# Side-chain replacements in a minibinder against a bacterial peroxidase

This site on a bacterial peroxidase mixes nonpolar and aromatic helical surfaces with acidic side chains and an adjoining loop. A binder must cover the nonpolar parts without stripping water from charged groups that then find no partner.

Target sequence: MPADRVMLDYCVKLTTQPAAMREGDVQKLREHGFDDTAISDIVQTAALFNYYDRLADGLGIDPEPGWDREAW

Starting 85-residue minibinder: MKKLSIFGKVIKAASVMVDDDNLDEVFDFLVEEFGKDFTPEERKEYKKEFIRAARKARKKNPNLPKVPLSMIKTFIRLKKEILSQ

In silico complex, binder last:
């Protein structure tokens, strides 16, 4: 499995199931070549993603015209 | 309707991260990720809305930090992945 895929899966779990995070999740990153500095960067990137995601929702930005059309 | 919601949600998230320096590249990446079948007219309309949303966000929050292009692309992929589950 490519390291980028493992990193992305980690971020998905951290975002959607933060209470379920375990040492084994970090160990899988280590097994794919991520050192402690890289793991810290991954965690901070996921936190930043969530910051911007909530910010977009909170600002009420809504690209409404055409977004509900079935052709998408 | 879930597919339409996914694209709209990803566009919304991206609009708070972009600036004038990277808007075009980020939009092209969004189209590549979601809308390879868009007509030229559809792309033009979506781009106008993306620009409008991005400028509204920066107007309301002028202190939003600059986000590197590579990071914005990563966030778009992450958001798409989460919403596709």
């Amino acid at each position: 499995m490519p390291a980028d895929r493992v990193m992305l899966d980690y971020c998905v779990k951290l975002t959607t199931q933060p209470a379920a995070m375990r040492e084994g999740d970090v160990q899988k990153l280590r097994e794919h070549g991520f050192d402690d500095t890289a793991i810290s960067d991954i965690v901070q990137t996921a936190a930043l993603f969530n910051y911007y995601d909530r910010l977009a929702d909170g600002l009420g930005i809504d690209p409404e015209p055409g977004w509900d059309r079935e052709a998408w | 309707m879930k597919k339409l919601s996914i694209f709209g949600k990803v566009i919304k998230a991206a609009s708070v991260m972009v600036d004038d320096d990277n808007l075009d590249e980020v939009f092209d990446f969004l189209v590549e990720e979601f809308g390879k079948d868009f007509t030229p007219e559809e792309r033009k309309e979506y781009k106008k809305e993306f620009i409008r949303a991005a400028r509204k966000a920066r107007k309301k929050n002028p202190n939003l930090p600059k986000v590197p292009l590579s990071m914005i692309k990563t966030f778009i992929r992450l958001k798409k992945e989460i919403l596709s589950q």

All structures and binding outcomes here are predictions from a modelled interface, not measurements. Each variant is made from and compared with the template, the best design so far. Replaced residues belong to the binder, and their contact partners to the target.

## L4K/E49L/K79M

Binder L4 touches target W67 and R69, E49 touches W67, and K79 lies against F49 while pairing with D53. Put simply, L4K/E49L/K79M is predicted to make the binder stick less tightly. No reliable bound arrangement emerges, so contacts cannot explain the loss. The template stays.

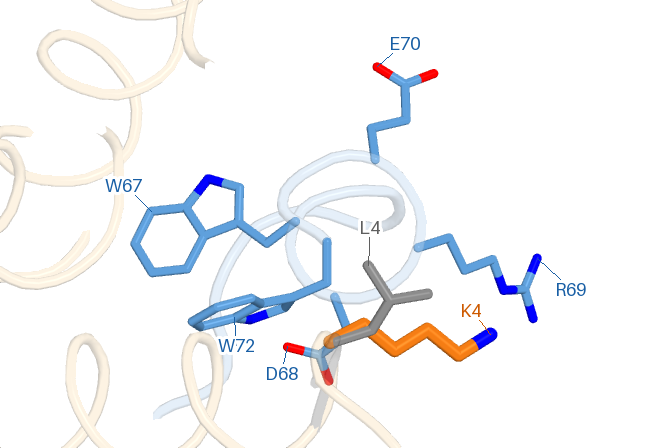
L4K near target W67 and R69, with the old side chain gray, the new one orange and target residues blue. These views use one predicted model apiece and draw its polar contacts as dashes; the text goes by what most predictions agree on, which may be fewer bonds.

## A13Y/F75Y/L78F

Binder A13 grazes target D53 and A56, F75 meets F49 and Y52, and L78 contacts L8, C11, V12 and F49. Introduced together, the replacements have little effect on predicted binding and are not kept. Y13 and Y75 hydrogen-bond to D57 and D53, respectively, and F78 reaches T15, but binder K79 loses its packing. Gains and losses may cancel.

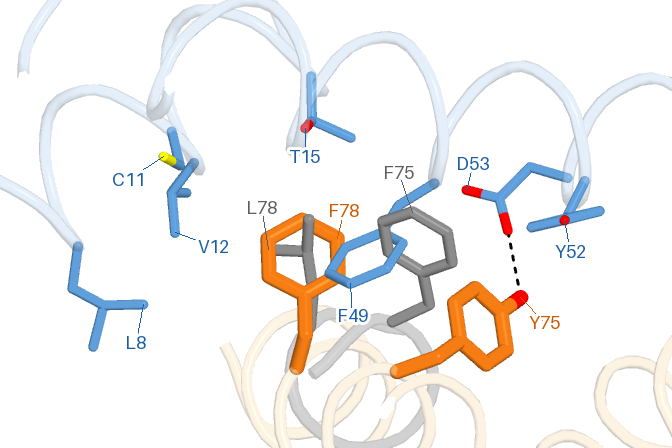
L78F and F75Y beside target C11, T15, F49 and D53.

## V16I/T74F

Binder V16, in helix 1, touches target A56, while T74, in helix 4, has no steady partner. Owing to V16I/T74F, the modelled complex strengthens greatly, and this variant becomes the template. I16 adds target I61, and F74 covers M7, C11 and T45. Burying more nonpolar surface probably helps, though neither replacement is tested alone.

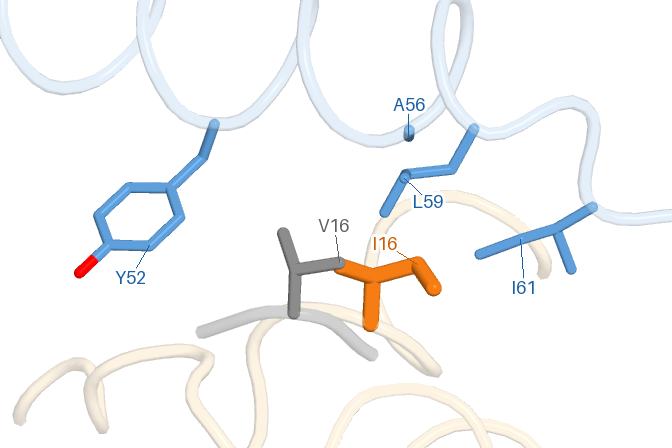
V16I near target A56 and I61.

## M71R

Binder M71, in helix 4, rests on target L48. With M71R in place, predicted binding is about the same, and the template stays. R71 forms a salt bridge with target D41, plausibly offsetting the lost packing.

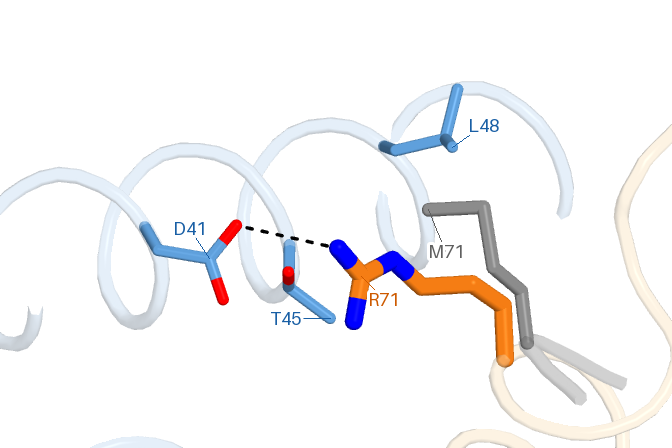
M71R near target D41, T45 and L48.

## K2E/F75W

Binder K2 has no steady contact, whereas F75 nestles against target T45, L48 and F49. In the computed assessment, K2E/F75W falls far below the template and is dropped. E2 remains free, W75 keeps only F49, and several contacts with target W72 disappear. The indole may be too bulky here.

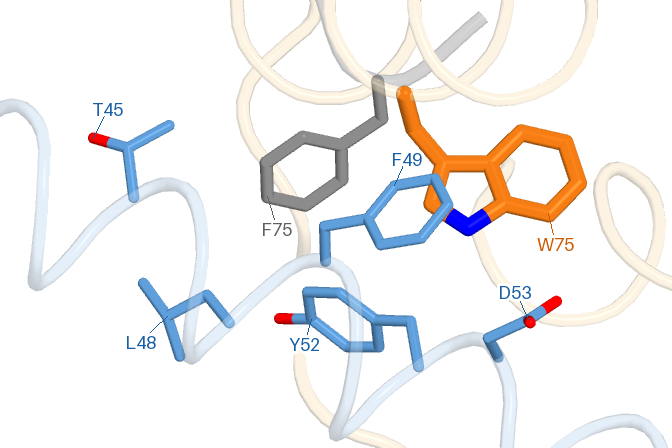
F75W beside target T45, L48 and F49.

## S5V/K66I/L78V

Binder loop residues S5 and K66 respectively hydrogen-bond to the target W72 backbone and graze Y52, while L78 touches L8, C11, V12 and F49. The expectation is that S5V/K66I/L78V weakens binding, so the template stays. The binder shifts, V5 touches D68 instead of W72, V78 loses V12, and I66 still grazes Y52. The missing hydrogen bond and reduced packing may both contribute.

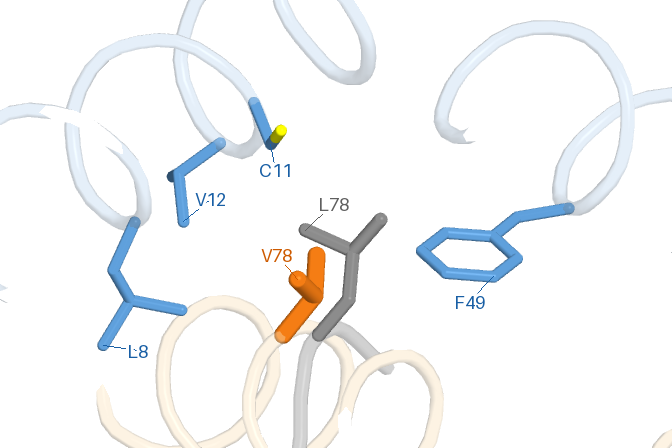
L78V beside target L8, C11, V12 and F49.

## K12V/Y46F/Q85N

Binder K12 touches target I61 and hydrogen-bonds to its backbone, Y46 meets A71 and W72, and Q85 brushes V12. In short, the binder is predicted to hold less tightly, and the variant is dropped. V12 of the binder gains P63 but loses the hydrogen bond, F46 loses A71, and N85 has no steady partner. The lost bond is one possible cause.

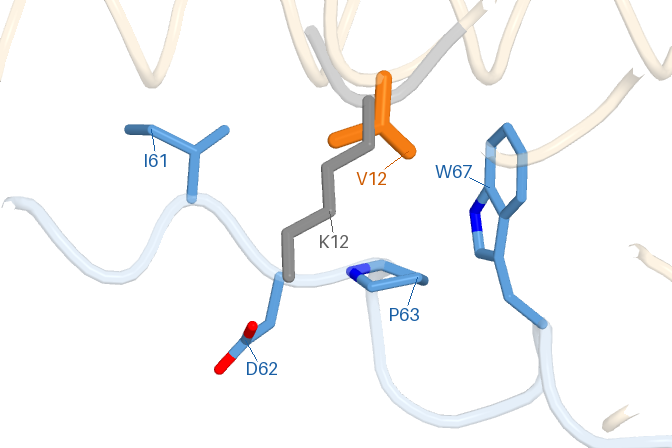
K12V near target I61, D62 and P63.

## A13Y

In the template, binder A13, in helix 1, has no steady contact. When introduced alone, A13Y improves predicted binding and is carried forward. Y13 lies against target F49, Y52 and D53 and hydrogen-bonds to the F49 backbone, apparently filling unused space. Its benefit may have been masked earlier by F75Y/L78F or the different template.

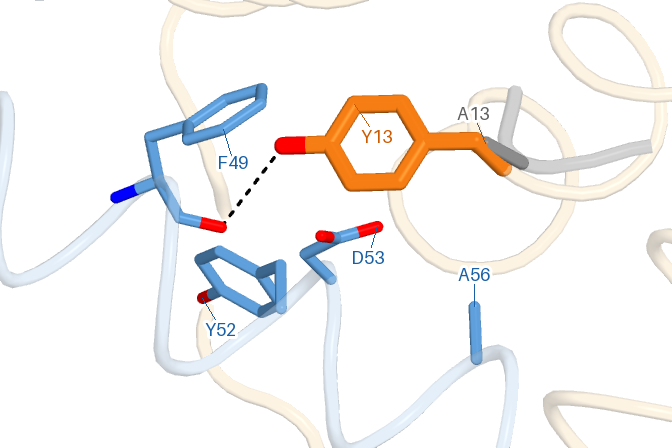
A13Y beside target F49, Y52 and D53.

## A53L/M71L/L78M

Binder A53, in helix 3, grazes target I61, M71 now only brushes L48, and L78 contacts L8, C11, V12 and F49. Owing to A53L/M71L/L78M, the modelled complex strengthens, and all three enter the template. L53 lies along target I61, D62 and P63, L71 makes only slight contact, and M78 keeps L8, C11 and F49. Binder K12 and R52 gain polar contacts with D62. A closer grip on the target loop may explain the gain, but no replacement is isolated.

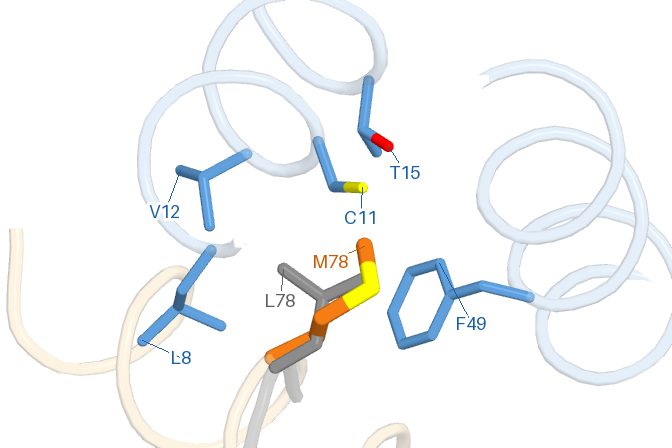
L78M beside target L8, C11 and F49.

## L53W/E81R

Binder L53 covers target I61 through P63, and E81 touches V12 and pairs with R5 near the like-charged D9. With L53W/E81R in place, the binder is expected to bind much as before, and the template stays. W53 reaches W67 and W72, and R81 pairs with D9, but binder Y13 and E49 lose hydrogen bonds to the target backbone, perhaps offsetting the gains.

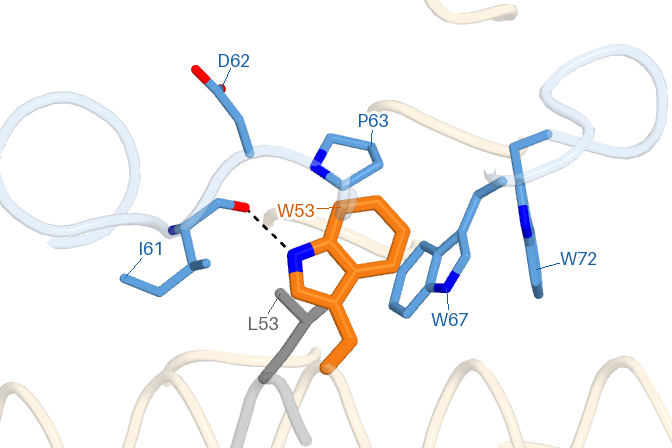
L53W among target I61, P63, W67 and W72.

## K60R/F74R

Binder K60, in helix 3, hydrogen-bonds to the target L59 backbone, and F74 covers M7, L8, C11 and T45. As modelled, K60R/F74R badly underperforms the template and is dropped. R60 adds a bond to the G60 backbone, but R74 touches only F49, and binder Y13 loses F49 and Y52. Swapping a ring for a charge on a largely nonpolar patch is the likelier cause.

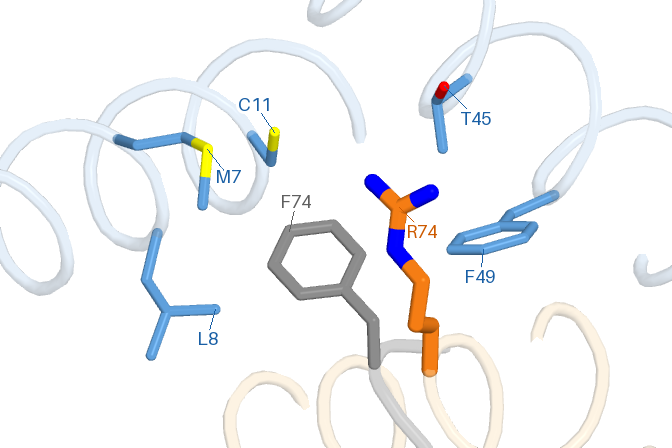
F74R near target M7, L8, C11 and F49.

## M78F

Binder M78 touches target L8, C11 and F49. The prediction is that M78F greatly weakens binding, so methionine stays. F78 adds V12 and T15, yet binder F74 loses L8 and C11, and I82 loses F49. The rigid ring probably crowds its neighbours, which would fit its apparent tolerance earlier, when position 74 held threonine.

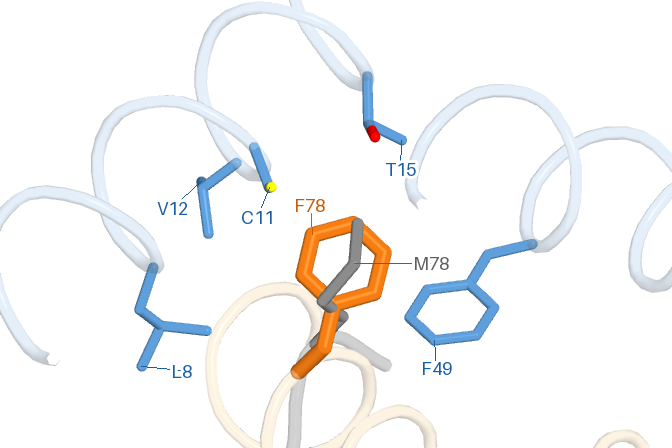
M78F among target L8, C11, V12, T15 and F49.

## S5E/F75N

Binder S5 hydrogen-bonds to target D68, and F75 contacts T45, L48, F49 and Y52. Put simply, S5E/F75N makes the modelled binder stick far less tightly, and it is dropped. E5 has no steady partner, and N75 keeps only F49. Lost aromatic packing and repulsion from D68 may both matter.

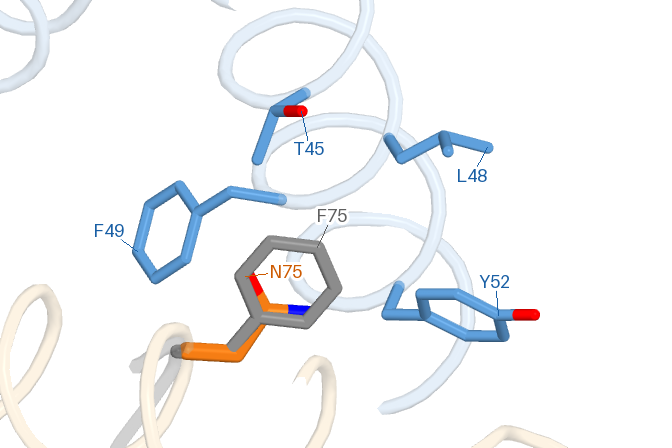
F75N beside target T45, L48, F49 and Y52.

## I11W/I16Y/F74Y

Binder I11 touches target W67, I16 meets Y52 and A56, and F74 covers M7, L8, C11 and T45. When introduced, I11W/I16Y/F74Y severely impairs predicted binding, and the template stays. W11 adds W72, Y16 trades Y52 for L55, L59 and I61, and Y74 hydrogen-bonds to D4 while leaving L8, C11 and T45. The larger side chains may disrupt well-fitted packing.

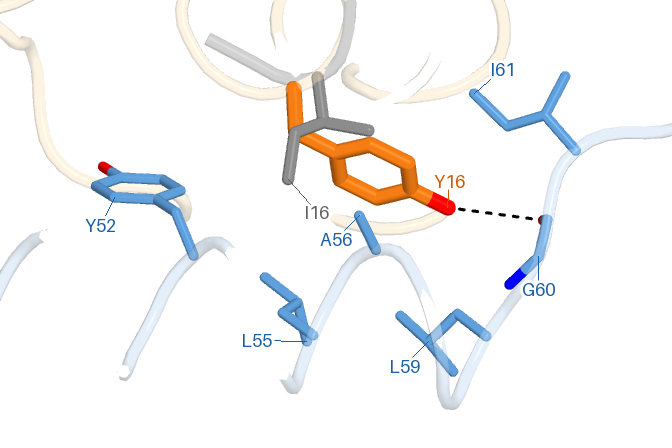
I16Y near target L55, A56, L59 and I61.

## K3M

Binder K3, in the N-terminal loop, has no steady partner. With K3M, the modelled complex holds much as before, and the template stays. M3 likewise finds no partner, which probably explains the indifference.

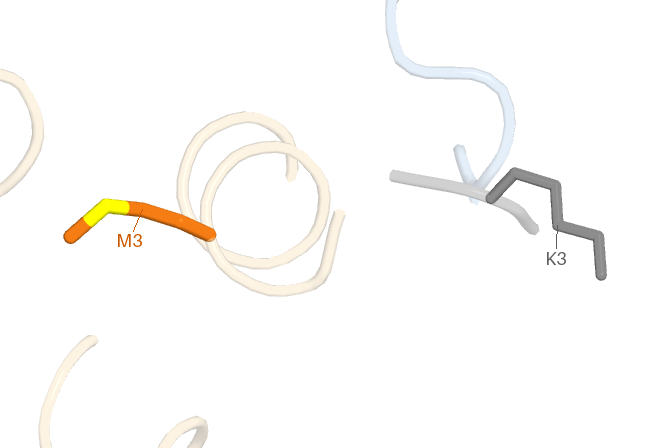
K3M, with the old binder laid onto the new pose and no target residue close enough to draw.

## L4Y

Binder L4 rests on target P63. With L4Y in place, predicted binding is about the same, and leucine stays. Y4 adds D62 and a hydrogen bond to the P63 backbone, which may merely replace one made with water.

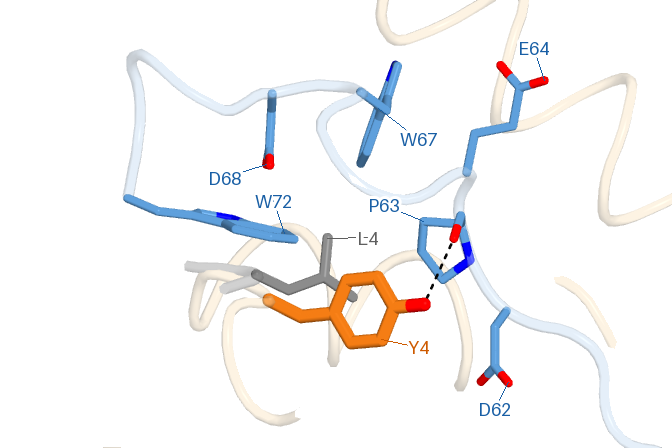
L4Y near target D62 and P63.

## K3E/M78R

Binder K3 lacks steady contacts, while M78 touches target L8, C11 and F49. In the computed comparison, K3E/M78R falls far short of the template and is dropped. E3 remains free, R78 loses C11, and binder F74 loses L8 and C11. A charge in this nonpolar cluster is the likely problem.

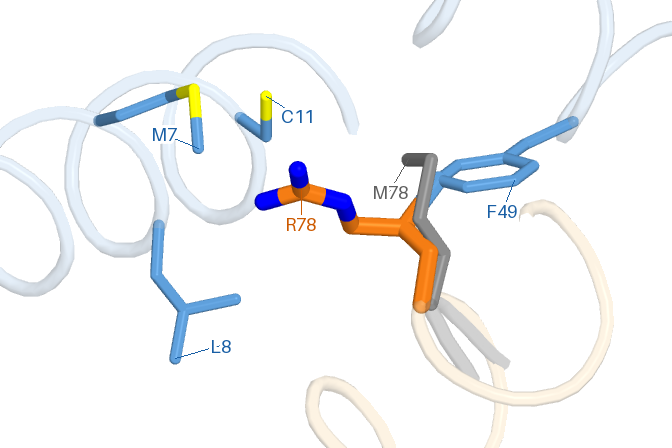
M78R near target L8, C11 and F49, with the old binder laid onto the new pose.

## A13Y/V16I/A53L/M71L/T74F/L78M

The best design carries these replacements. It is predicted to bind far better than the start, with a confidently modelled interface.

Final sequence: MKKLSIFGKVIKYASIMVDDDNLDEVFDFLVEEFGKDFTPEERKEYKKEFIRLARKARKKNPNLPKVPLSLIKFFIRMKKEILSQ

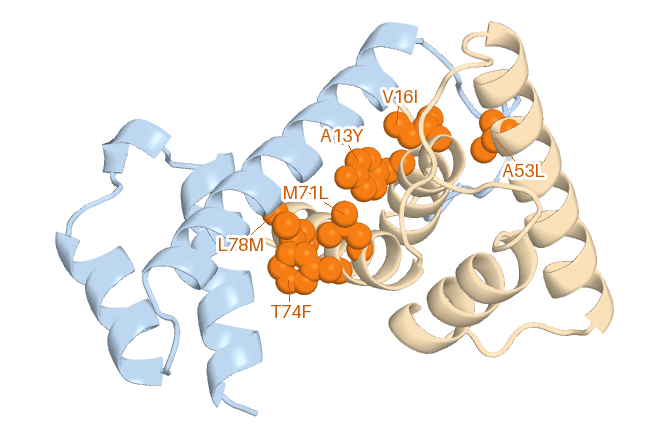
The final complex, with the target pale blue, the binder pale orange and side chains that differ from the start as orange spheres.

## What this target wants

The predictions favor a nonpolar face on binder helix 4. Phenylalanine at 74 covers target M7, L8, C11 and T45, phenylalanine at 75 meets L48, F49 and Y52, and flexible methionine at 78 fits alongside. In helix 1, tyrosine at 13, the only gain shown in isolation, supplies both a ring and a hydrogen bond to the target backbone.

Isoleucine at 16 and leucine at 53 are favored within their combinations, facing target A56 and the I61–P63 loop, respectively. The favored design also retains lysines at 12 and 79, paired with target D62 and D53, and a hydrogen-bonding serine at 5. Binder positions 3, 4 and 71 appear to tolerate some change.

The predictions disfavor phenylalanine at 78 beside F74 and, on evidence from combined replacements, arginine at 74 or 78, tyrosine at 74, and tryptophan or asparagine at 75. They favor filling empty space over adding contacts that displace well-packed neighbours.